# Designing a minibinder against a VOC domain-containing protein

A surface that mixes exposed tryptophans and leucines with polar and charged groups poses a chemical problem: a binder must cover the nonpolar side chains without cutting their polar neighbors off from water or another partner. The target here, a VOC domain-containing protein from Bacillota, offered such a surface on its β-strands and adjoining loops.

Target sequence: MKFKFSGINIYSKKPEVVFEFYKKLGFRVLEERSPDDKWYGAMLALQEDENEPMIWIWRQGDEDNSVICNHFVFSTNGKMDEIYENIVAAGIECKPPFTALWGGKELVLHDPEGNELLFL

Starting helical minibinder: SLEELREEIREVAGKISAKELIKFILKKAREYGLEPEGIVQLVFSFLMEYHPSVAEALISRIHRFGMSLEEILEELEKRAS

Structure prediction before any mutation:
């Protein structure tokens, strides 16, 4: 393999709100610029290992009205109920996991930018 | 019995590709007379265990497009062929 997937960028008019959502969800903060900084940006990952894929959250420019939504997939590794309980305890509105047609449970969230997070 | 079917599948599941596993399960499930929902659930049970990346990709597609049971079976048959 000649290249590595390093992560994705989320651009937001309200990056501070997006940052808080992912921090409450359990993402670790690897780096954050001051929230008052004109060039606000943050880098988050689930693990301390900087070699895992990351989420970068950036302030969208005032003249940029584009909307890009992503669909994320996360493996729960059999810990879906624990993950659900932690989400609720963190104050995030979340419907409980449901059993899908394929026979297993799914948990669905949306972040403040409308990105969908599918937990399996 | 369903437990006998699952044992048959488990004996080969760790030794074959996702494509071969889907094909094997579809064949055996039809021989055992399983209903469509049972077939789908049996396939994903083993895919999640032995080929989780493939399973999650398929589940993501099912979720995104709201696929019906019939559409899911068609997709599985395509991947097995």
């Amino acid at each position: 393999m000649k290249f590595k997937f390093s992560g994705i960028n989320i651009y937001s008019k309200k990056p501070e709100v997006v940052f808080e959502f992912y921090k409450k969800l359990g993402f670790r903060v690897l780096e954050e610029r001051s929230p008052d900084d004109k060039w606000y940006g943050a880098m988050l990952a689930l693990q301390e290992d900087e070699n895992e894929p990351m989420i970068w959250i950036w302030r969208q420019g005032d003249e940029d009205n584009s909307v890009i939504c992503n669909h994320f997939v996360f493996s729960t590794n059999g810990k879906m109920d624990e993950i659900y309980e932690n989400i609720v305890a963190a104050g995030i509105e979340c419907k409980p996991p449901f059993t899908a047609l394929w026979g297993g449970k799914e948990l669905v969230l949306h972040d403040p930018e409308g990105n969908e997070l599918l937990f399996l | 019995s369903l437990e006998e079917l699952r044992e048959e599948i488990r004996e080969v599941a760790g030794k074959i590709s996702a494509k071969e596993l889907i094909k094997f399960i579809l064949k055996k499930a039809r021989e055992y007379g399983l209903e469509p929902e049972g077939i789908v659930q049996l396939v994903f049970s083993f895919l999640m265990e032995y080929h989780p990346s493939v399973a999650e990709a398929l589940i993501s597609r099912i979720h995104r497009f709201g696929m019906s049971l019939e559409e899911i079976l068609e997709e599985l048959e395509k991947r097995a062929s």

All structures were computed, and every statement about binding is a prediction drawn from a modeled interface, not a measurement. Each round changed the best design so far and was compared with it.

Round 1. The change S53R, on the binder's fourth helix, was expected to help and was carried forward. Neither the serine nor the longer, positively charged arginine made a lasting contact with the target, so the contacts did not explain the gain.

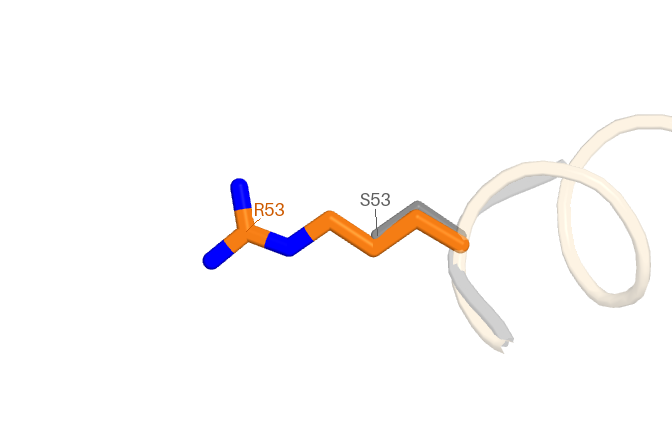
S53R, with the old side chain in gray and the new one in orange; target residues, blue in the close-ups, are too distant to appear here. Only one of the repeated predictions is pictured each time, with dashes for its possible hydrogen bonds; only those that persist from model to model count as bonds in the text.

Round 2. Q41N/F44M/M67I/L69M was expected to hurt greatly and was discarded. Binder Q41 and F44, on the third helix, had rested against target W102, while binder M67 and L69 had only grazed target L101. The variant could not be placed reliably on the target. A poorer fit around the tryptophan was a plausible cause, but no single change could be blamed.

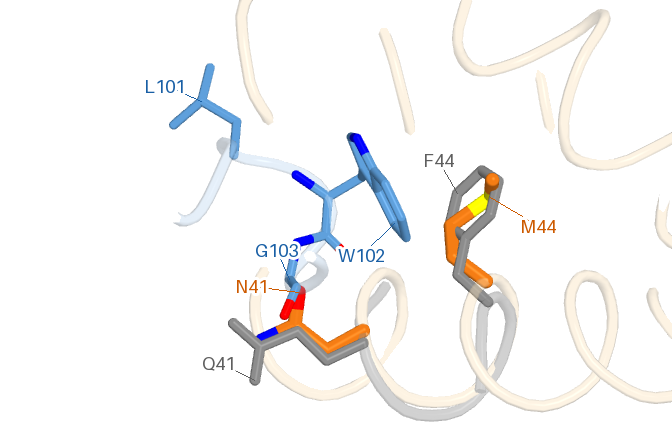
Q41N/F44M beside target L101, W102 and G103.

Round 3. Made together on the fourth helix, E56I/A57S was expected to hurt and was not kept. Binder E56 had hydrogen-bonded to target S75; isoleucine gave up that bond, still touched target L120 and added target W56. Binder S57 reached target M43 and W58, and the binder shifted. The new contacts apparently did not repay the cost of this particular rearrangement.

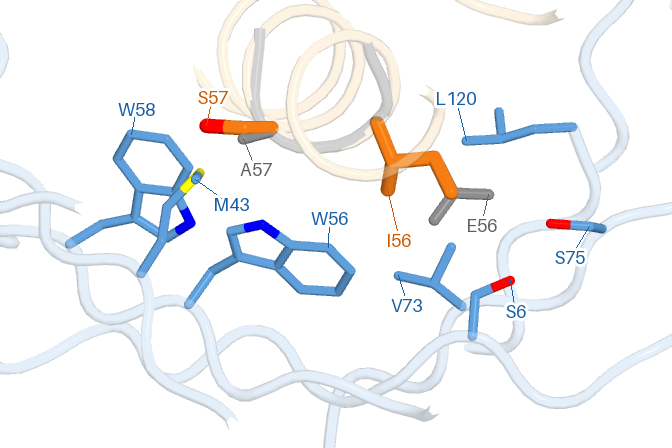
E56I/A57S near target M43, W56, W58, S75 and L120, with the old binder laid onto the new pose.

Round 4. V40F/I59F was expected to hurt severely and was dropped. Both original binder residues had lain against target W102, and I59 also against target L120. With two phenylalanines, no dependable binding arrangement emerged, which suggested too little room for both rings.

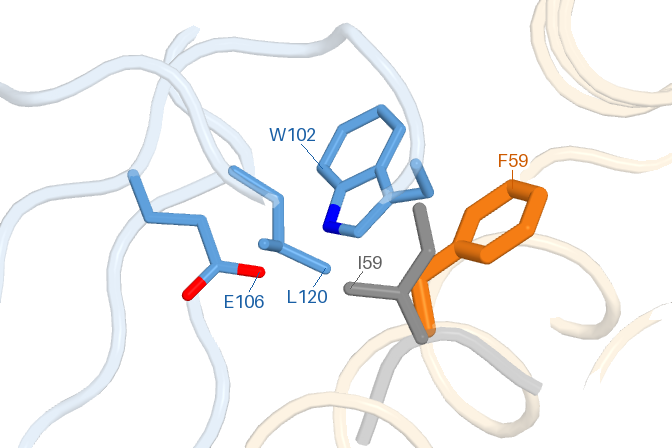
I59F among target W102, E106 and L120.

Round 5. The combination Q41R/F44T/S60D/R64Q was expected to hurt greatly and was rejected. It replaced binder Q41 and F44 at target W102, and put a negative charge where binder S60 had brushed the nonpolar target residues V73, L118 and L120. Either disturbance might explain why the binder's position became uncertain.

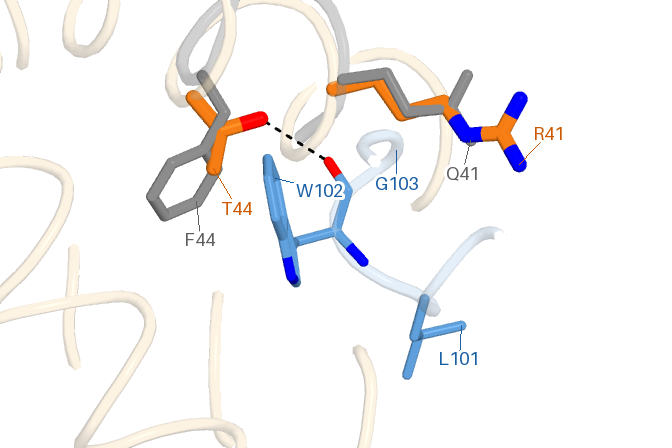
Q41R/F44T next to target L101, W102 and G103.

Round 6. V40Y/Q41S/F44L/R64A was expected to hurt by a wide margin and was set aside. Binder V40, Q41 and F44 had all met target W102, and each now differed in size or shape, while binder R64 had only skimmed target H71. The variant had no reliable placement, so a mismatch at the tryptophan remained an inference.

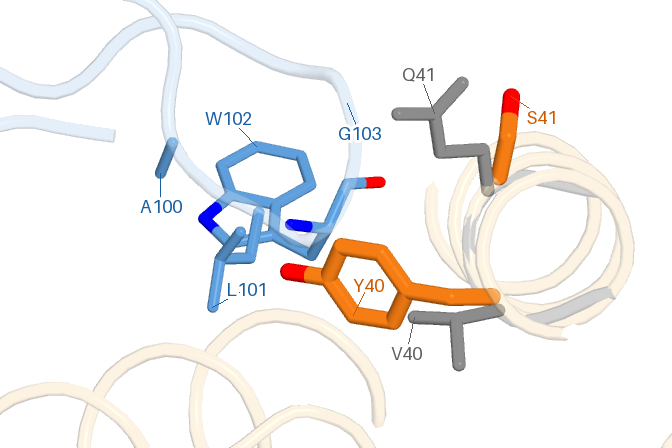
Q41S/V40Y near target A100, L101, W102 and G103, with the variant laid onto the earlier design's pose.

Round 7. Confined to the third helix, Q41N/F44Q was expected to hurt greatly and was discarded. It shortened the amide beside target W102 and G103 and exchanged an aromatic ring for a polar group. The binder again lacked a well-defined position, so changing this pair was enough to unsettle the modeled complex.

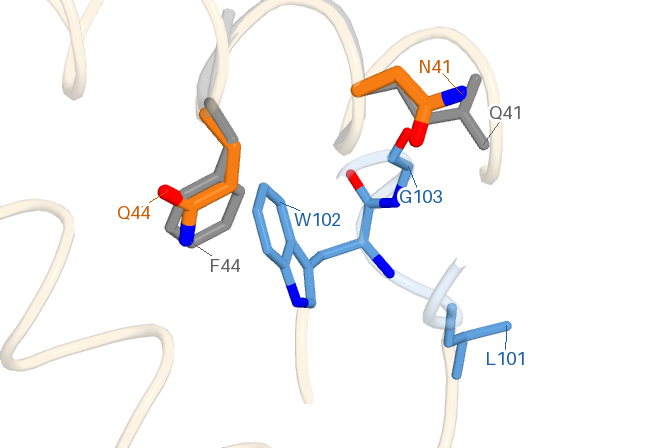
Q41N/F44Q at target L101, W102 and G103.

Round 8. On its own, R64A was expected to hurt severely and was not kept. Binder R64 had made only marginal contact with target H71, yet the alanine variant could not be positioned with confidence. So slight a contact did not explain so large a loss.

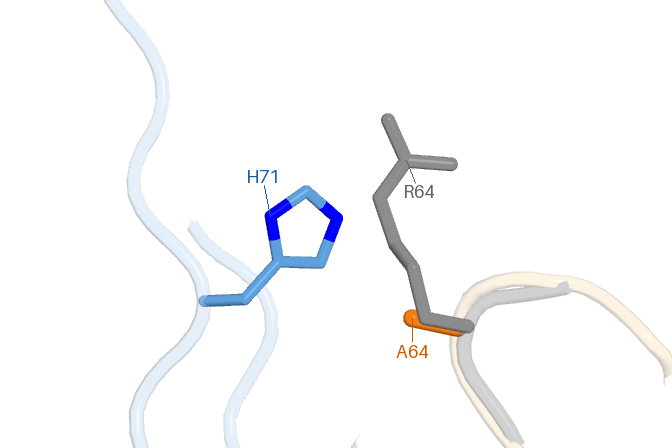
R64A near target H71, with the variant laid onto the earlier design's pose.

Round 9. A57S/R61M/R64A/E71D was expected to help, and all four changes were carried forward. The binder shifted, bringing previously idle positions into the interface. Binder S57 hydrogen-bonded to target W56, binder M61 lay across target R33, W39 and W58, and binder D71 touched target W39. Binder A64 settled against target Y11 and W58, while binder R53 bonded to the backbone of target E48 and D49. R64A had been costly alone, so its effect depended on its companions. A small methyl group probably suited the new approach to the aromatic rings.

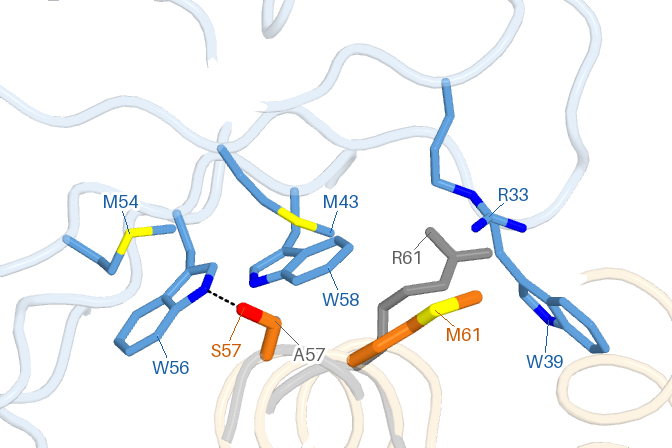
A57S/R61M near target R33, W39, M43, W56 and W58, with the old binder laid onto the new pose.

Round 10. K78R, on the fifth helix, was expected to make little difference, and lysine stayed. Binder K78 had formed a salt bridge with target D37 while lying near the like-charged target R33. Arginine remained near R33 and lacked the bridge, whose loss apparently mattered little.

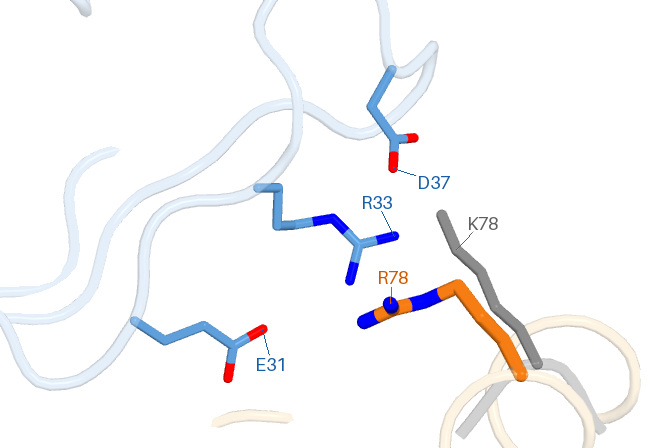
K78R beside target E31, R33 and D37.

Round 11. The pair E56N/F65E was expected to hurt and was dropped. Binder N56 kept the hydrogen bond to target S75 and touched target W56, but lost target S6 and L120. Binder F65 had rested on target W39 and W58, whereas glutamate reached only W39, to which it hydrogen-bonded. Reduced nonpolar coverage may have outweighed the new polar contact.

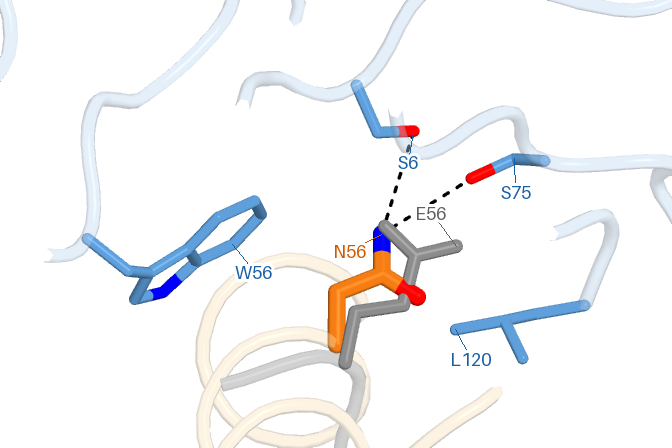
E56N among target S6, W56, S75 and L120.

Round 12. M48K/R53K/H63R/R79K was expected neither to help nor to hurt and was not adopted. Binder K48 still touched target W102, binder K53 still bonded to the backbone of target D49 and E52, and binder K79 preserved a salt bridge with target E31. Binder R63 formed salt bridges with target E106 and E116, but other contacts lapsed, so gains and losses may have canceled.

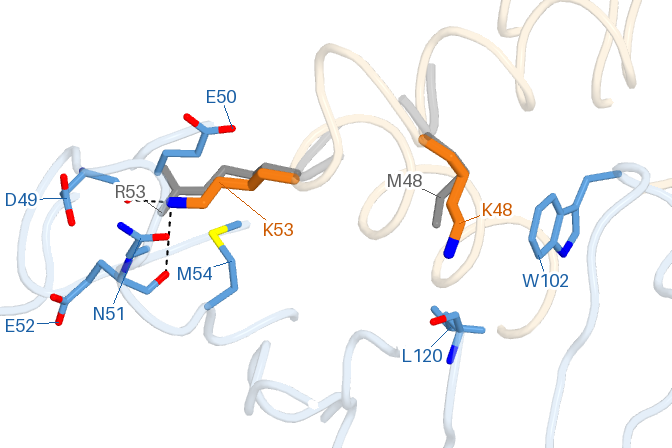
R53K/M48K with target D49, E50, E52, M54, W102 and L120.

Round 13. F44E/E56M was expected to hurt greatly and was rejected. Binder E44 still met target W102, but offered a carboxylate in place of a ring. Binder M56 lay against target W56 and L120 without the former hydrogen bonds to target S6 and S75. Stripping water from a charge beside the tryptophan was a likely cost, although the two changes were not separated.

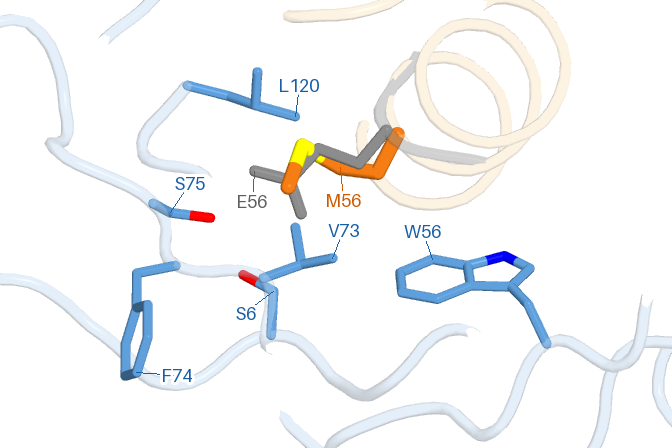
E56M near target S6, W56, V73, S75 and L120.

Round 14. On the fourth helix, S60N/F65L was expected to hurt severely and was discarded. Binder N60 kept serine's hydrogen bond to target N9 but lost target W58, while binder L65 retained target W39 and W58. Binder E56, S57 and H63 each lost some packing, suggesting that a larger residue at position 60, a differently shaped one at 65, or both had disturbed the seating of the helix.

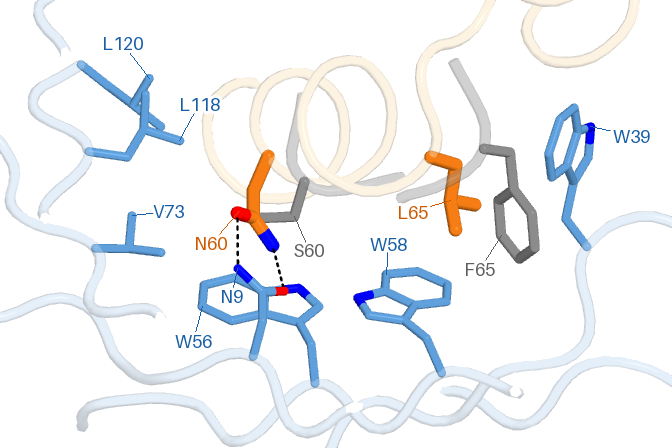
S60N/F65L beside target N9, W39, W56 and W58.

Round 15. I62V/F65M was expected to hurt and was not kept. Shortening binder I62 removed its faint contact with target W102, and binder M65 touched target W39 but no longer W58. Binder M61 and E74 also lost target W39. The flat phenylalanine ring may have supported the packing around W39 better than a flexible methionine did.

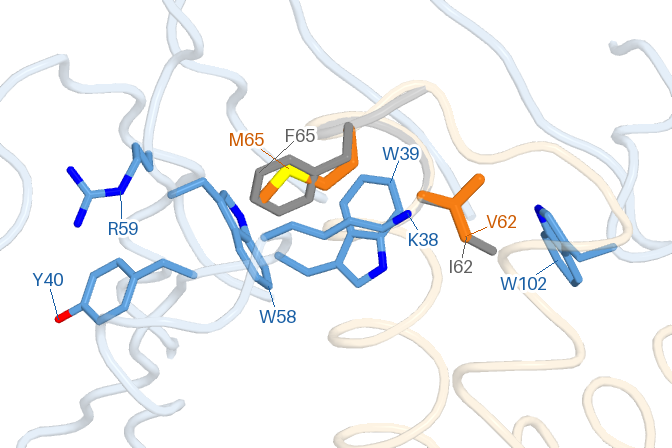
F65M/I62V with target W39, W58, R59 and W102.

Round 16. Together, Q41H/S60G was expected to help, and both changes were carried forward. Binder H41 preserved the contacts with target W102 and G103 and added a hydrogen bond to the backbone of target L101. Binder G60 gave up the bond to target N9. Meanwhile binder M48, I62 and H63 gained target L120, W102 and H71, respectively, although binder F65 left target W58. The new bond, the room freed by glycine, or both could have improved the fit.

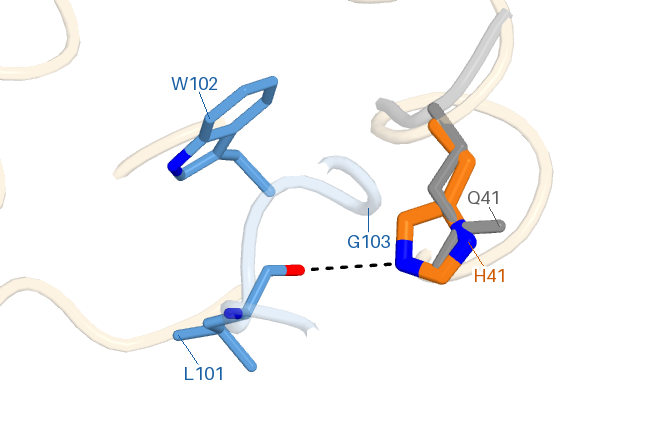
Q41H against target L101, W102 and G103.

Round 17. R53K/M61E was expected to hurt greatly and was dropped. Binder R53 had bonded to the backbone of target E48, D49 and E52, and binder M61 had covered target R33, W39 and W58. Neither replacement held a contact, and the binder moved. Because K53 had been tolerated in round 12, the likelier cause was a charged glutamate where methionine had met the tryptophans.

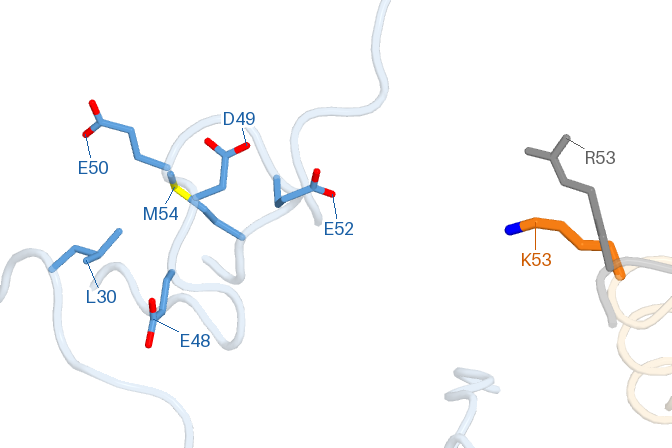
R53K near target E48, D49, E50, E52 and M54.

Round 18. The set P52E/E56I/L69V/K78R was expected to help and was adopted whole. Binder E52 just reached target K4 and S75. Binder I56 lost the hydrogen bonds to target S6 and S75 but stayed against target W56 and L120, and binder V69 and R78 kept their predecessors' contacts. E56I had been part of a setback in round 3, so a nonpolar side chain may have suited this later setting better. No new contact clearly accounted for the gain.

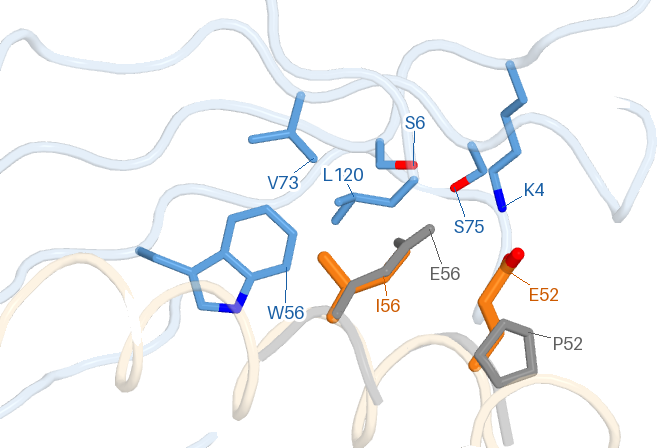
E56I/P52E among target K4, S6, W56, S75 and L120.

Round 19. F44N/E75D was expected to hurt severely and was rejected. Binder N44 still touched target W102 and even bonded to its backbone, while binder D75 kept the salt bridge with target R33. However, binder V40 lost target W102, and binder H63 lost target L118. A hydrogen bond was probably a poor substitute for the broad face of phenylalanine, though the shorter acid may also have contributed.

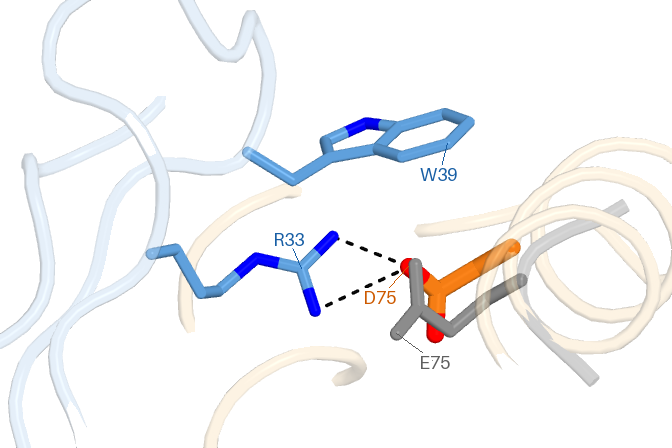
E75D beside target R33 and W39.

The best design overall came from round 18. It had a confidently modeled interface and was predicted to bind far better than the starting design. It carried Q41H/P52E/S53R/E56I/A57S/S60G/R61M/R64A/L69V/E71D/K78R.

Final sequence: SLEELREEIREVAGKISAKELIKFILKKAREYGLEPEGIVHLVFSFLMEYHERVAISLIGMIHAFGMSVEDILEELERRAS

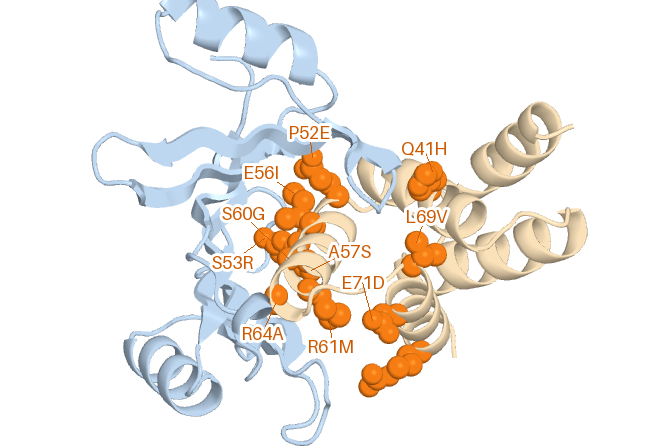
The final complex, with the target in pale blue, the binder in pale orange and the side chains that differ from the start as orange spheres.

Against this target, the predictions favored a largely nonpolar enclosure for target W102, built from binder V40, H41, F44, M48, I59 and I62, with binder V69 and I72 on target L101. Along the target's strands, they favored a branched nonpolar residue at binder position 56, a small hydrogen-bonding one at 57, very small ones at 60 and 64, and methionine at 61 against target W39 and W58. Binder F65 supplied an aromatic ring for target W39. Among the polar contacts, binder R53 bonded to the backbone of the target's acidic loop, binder H63 bonded to target E106, and binder E74, E75 and R78 paired with target K38, R33 and D37, respectively.

The predictions disfavored every variant that replaced binder F44 or F65, as well as those with aromatic bulk at binder 40 or 59, a residue larger than serine at 60, or an acid at 61. Those changes always came with others, so the preferences remained inferences. The safest reading favored keeping the final side chains together, since alanine at binder 64 was expected to hurt alone yet belonged to a combination expected to help.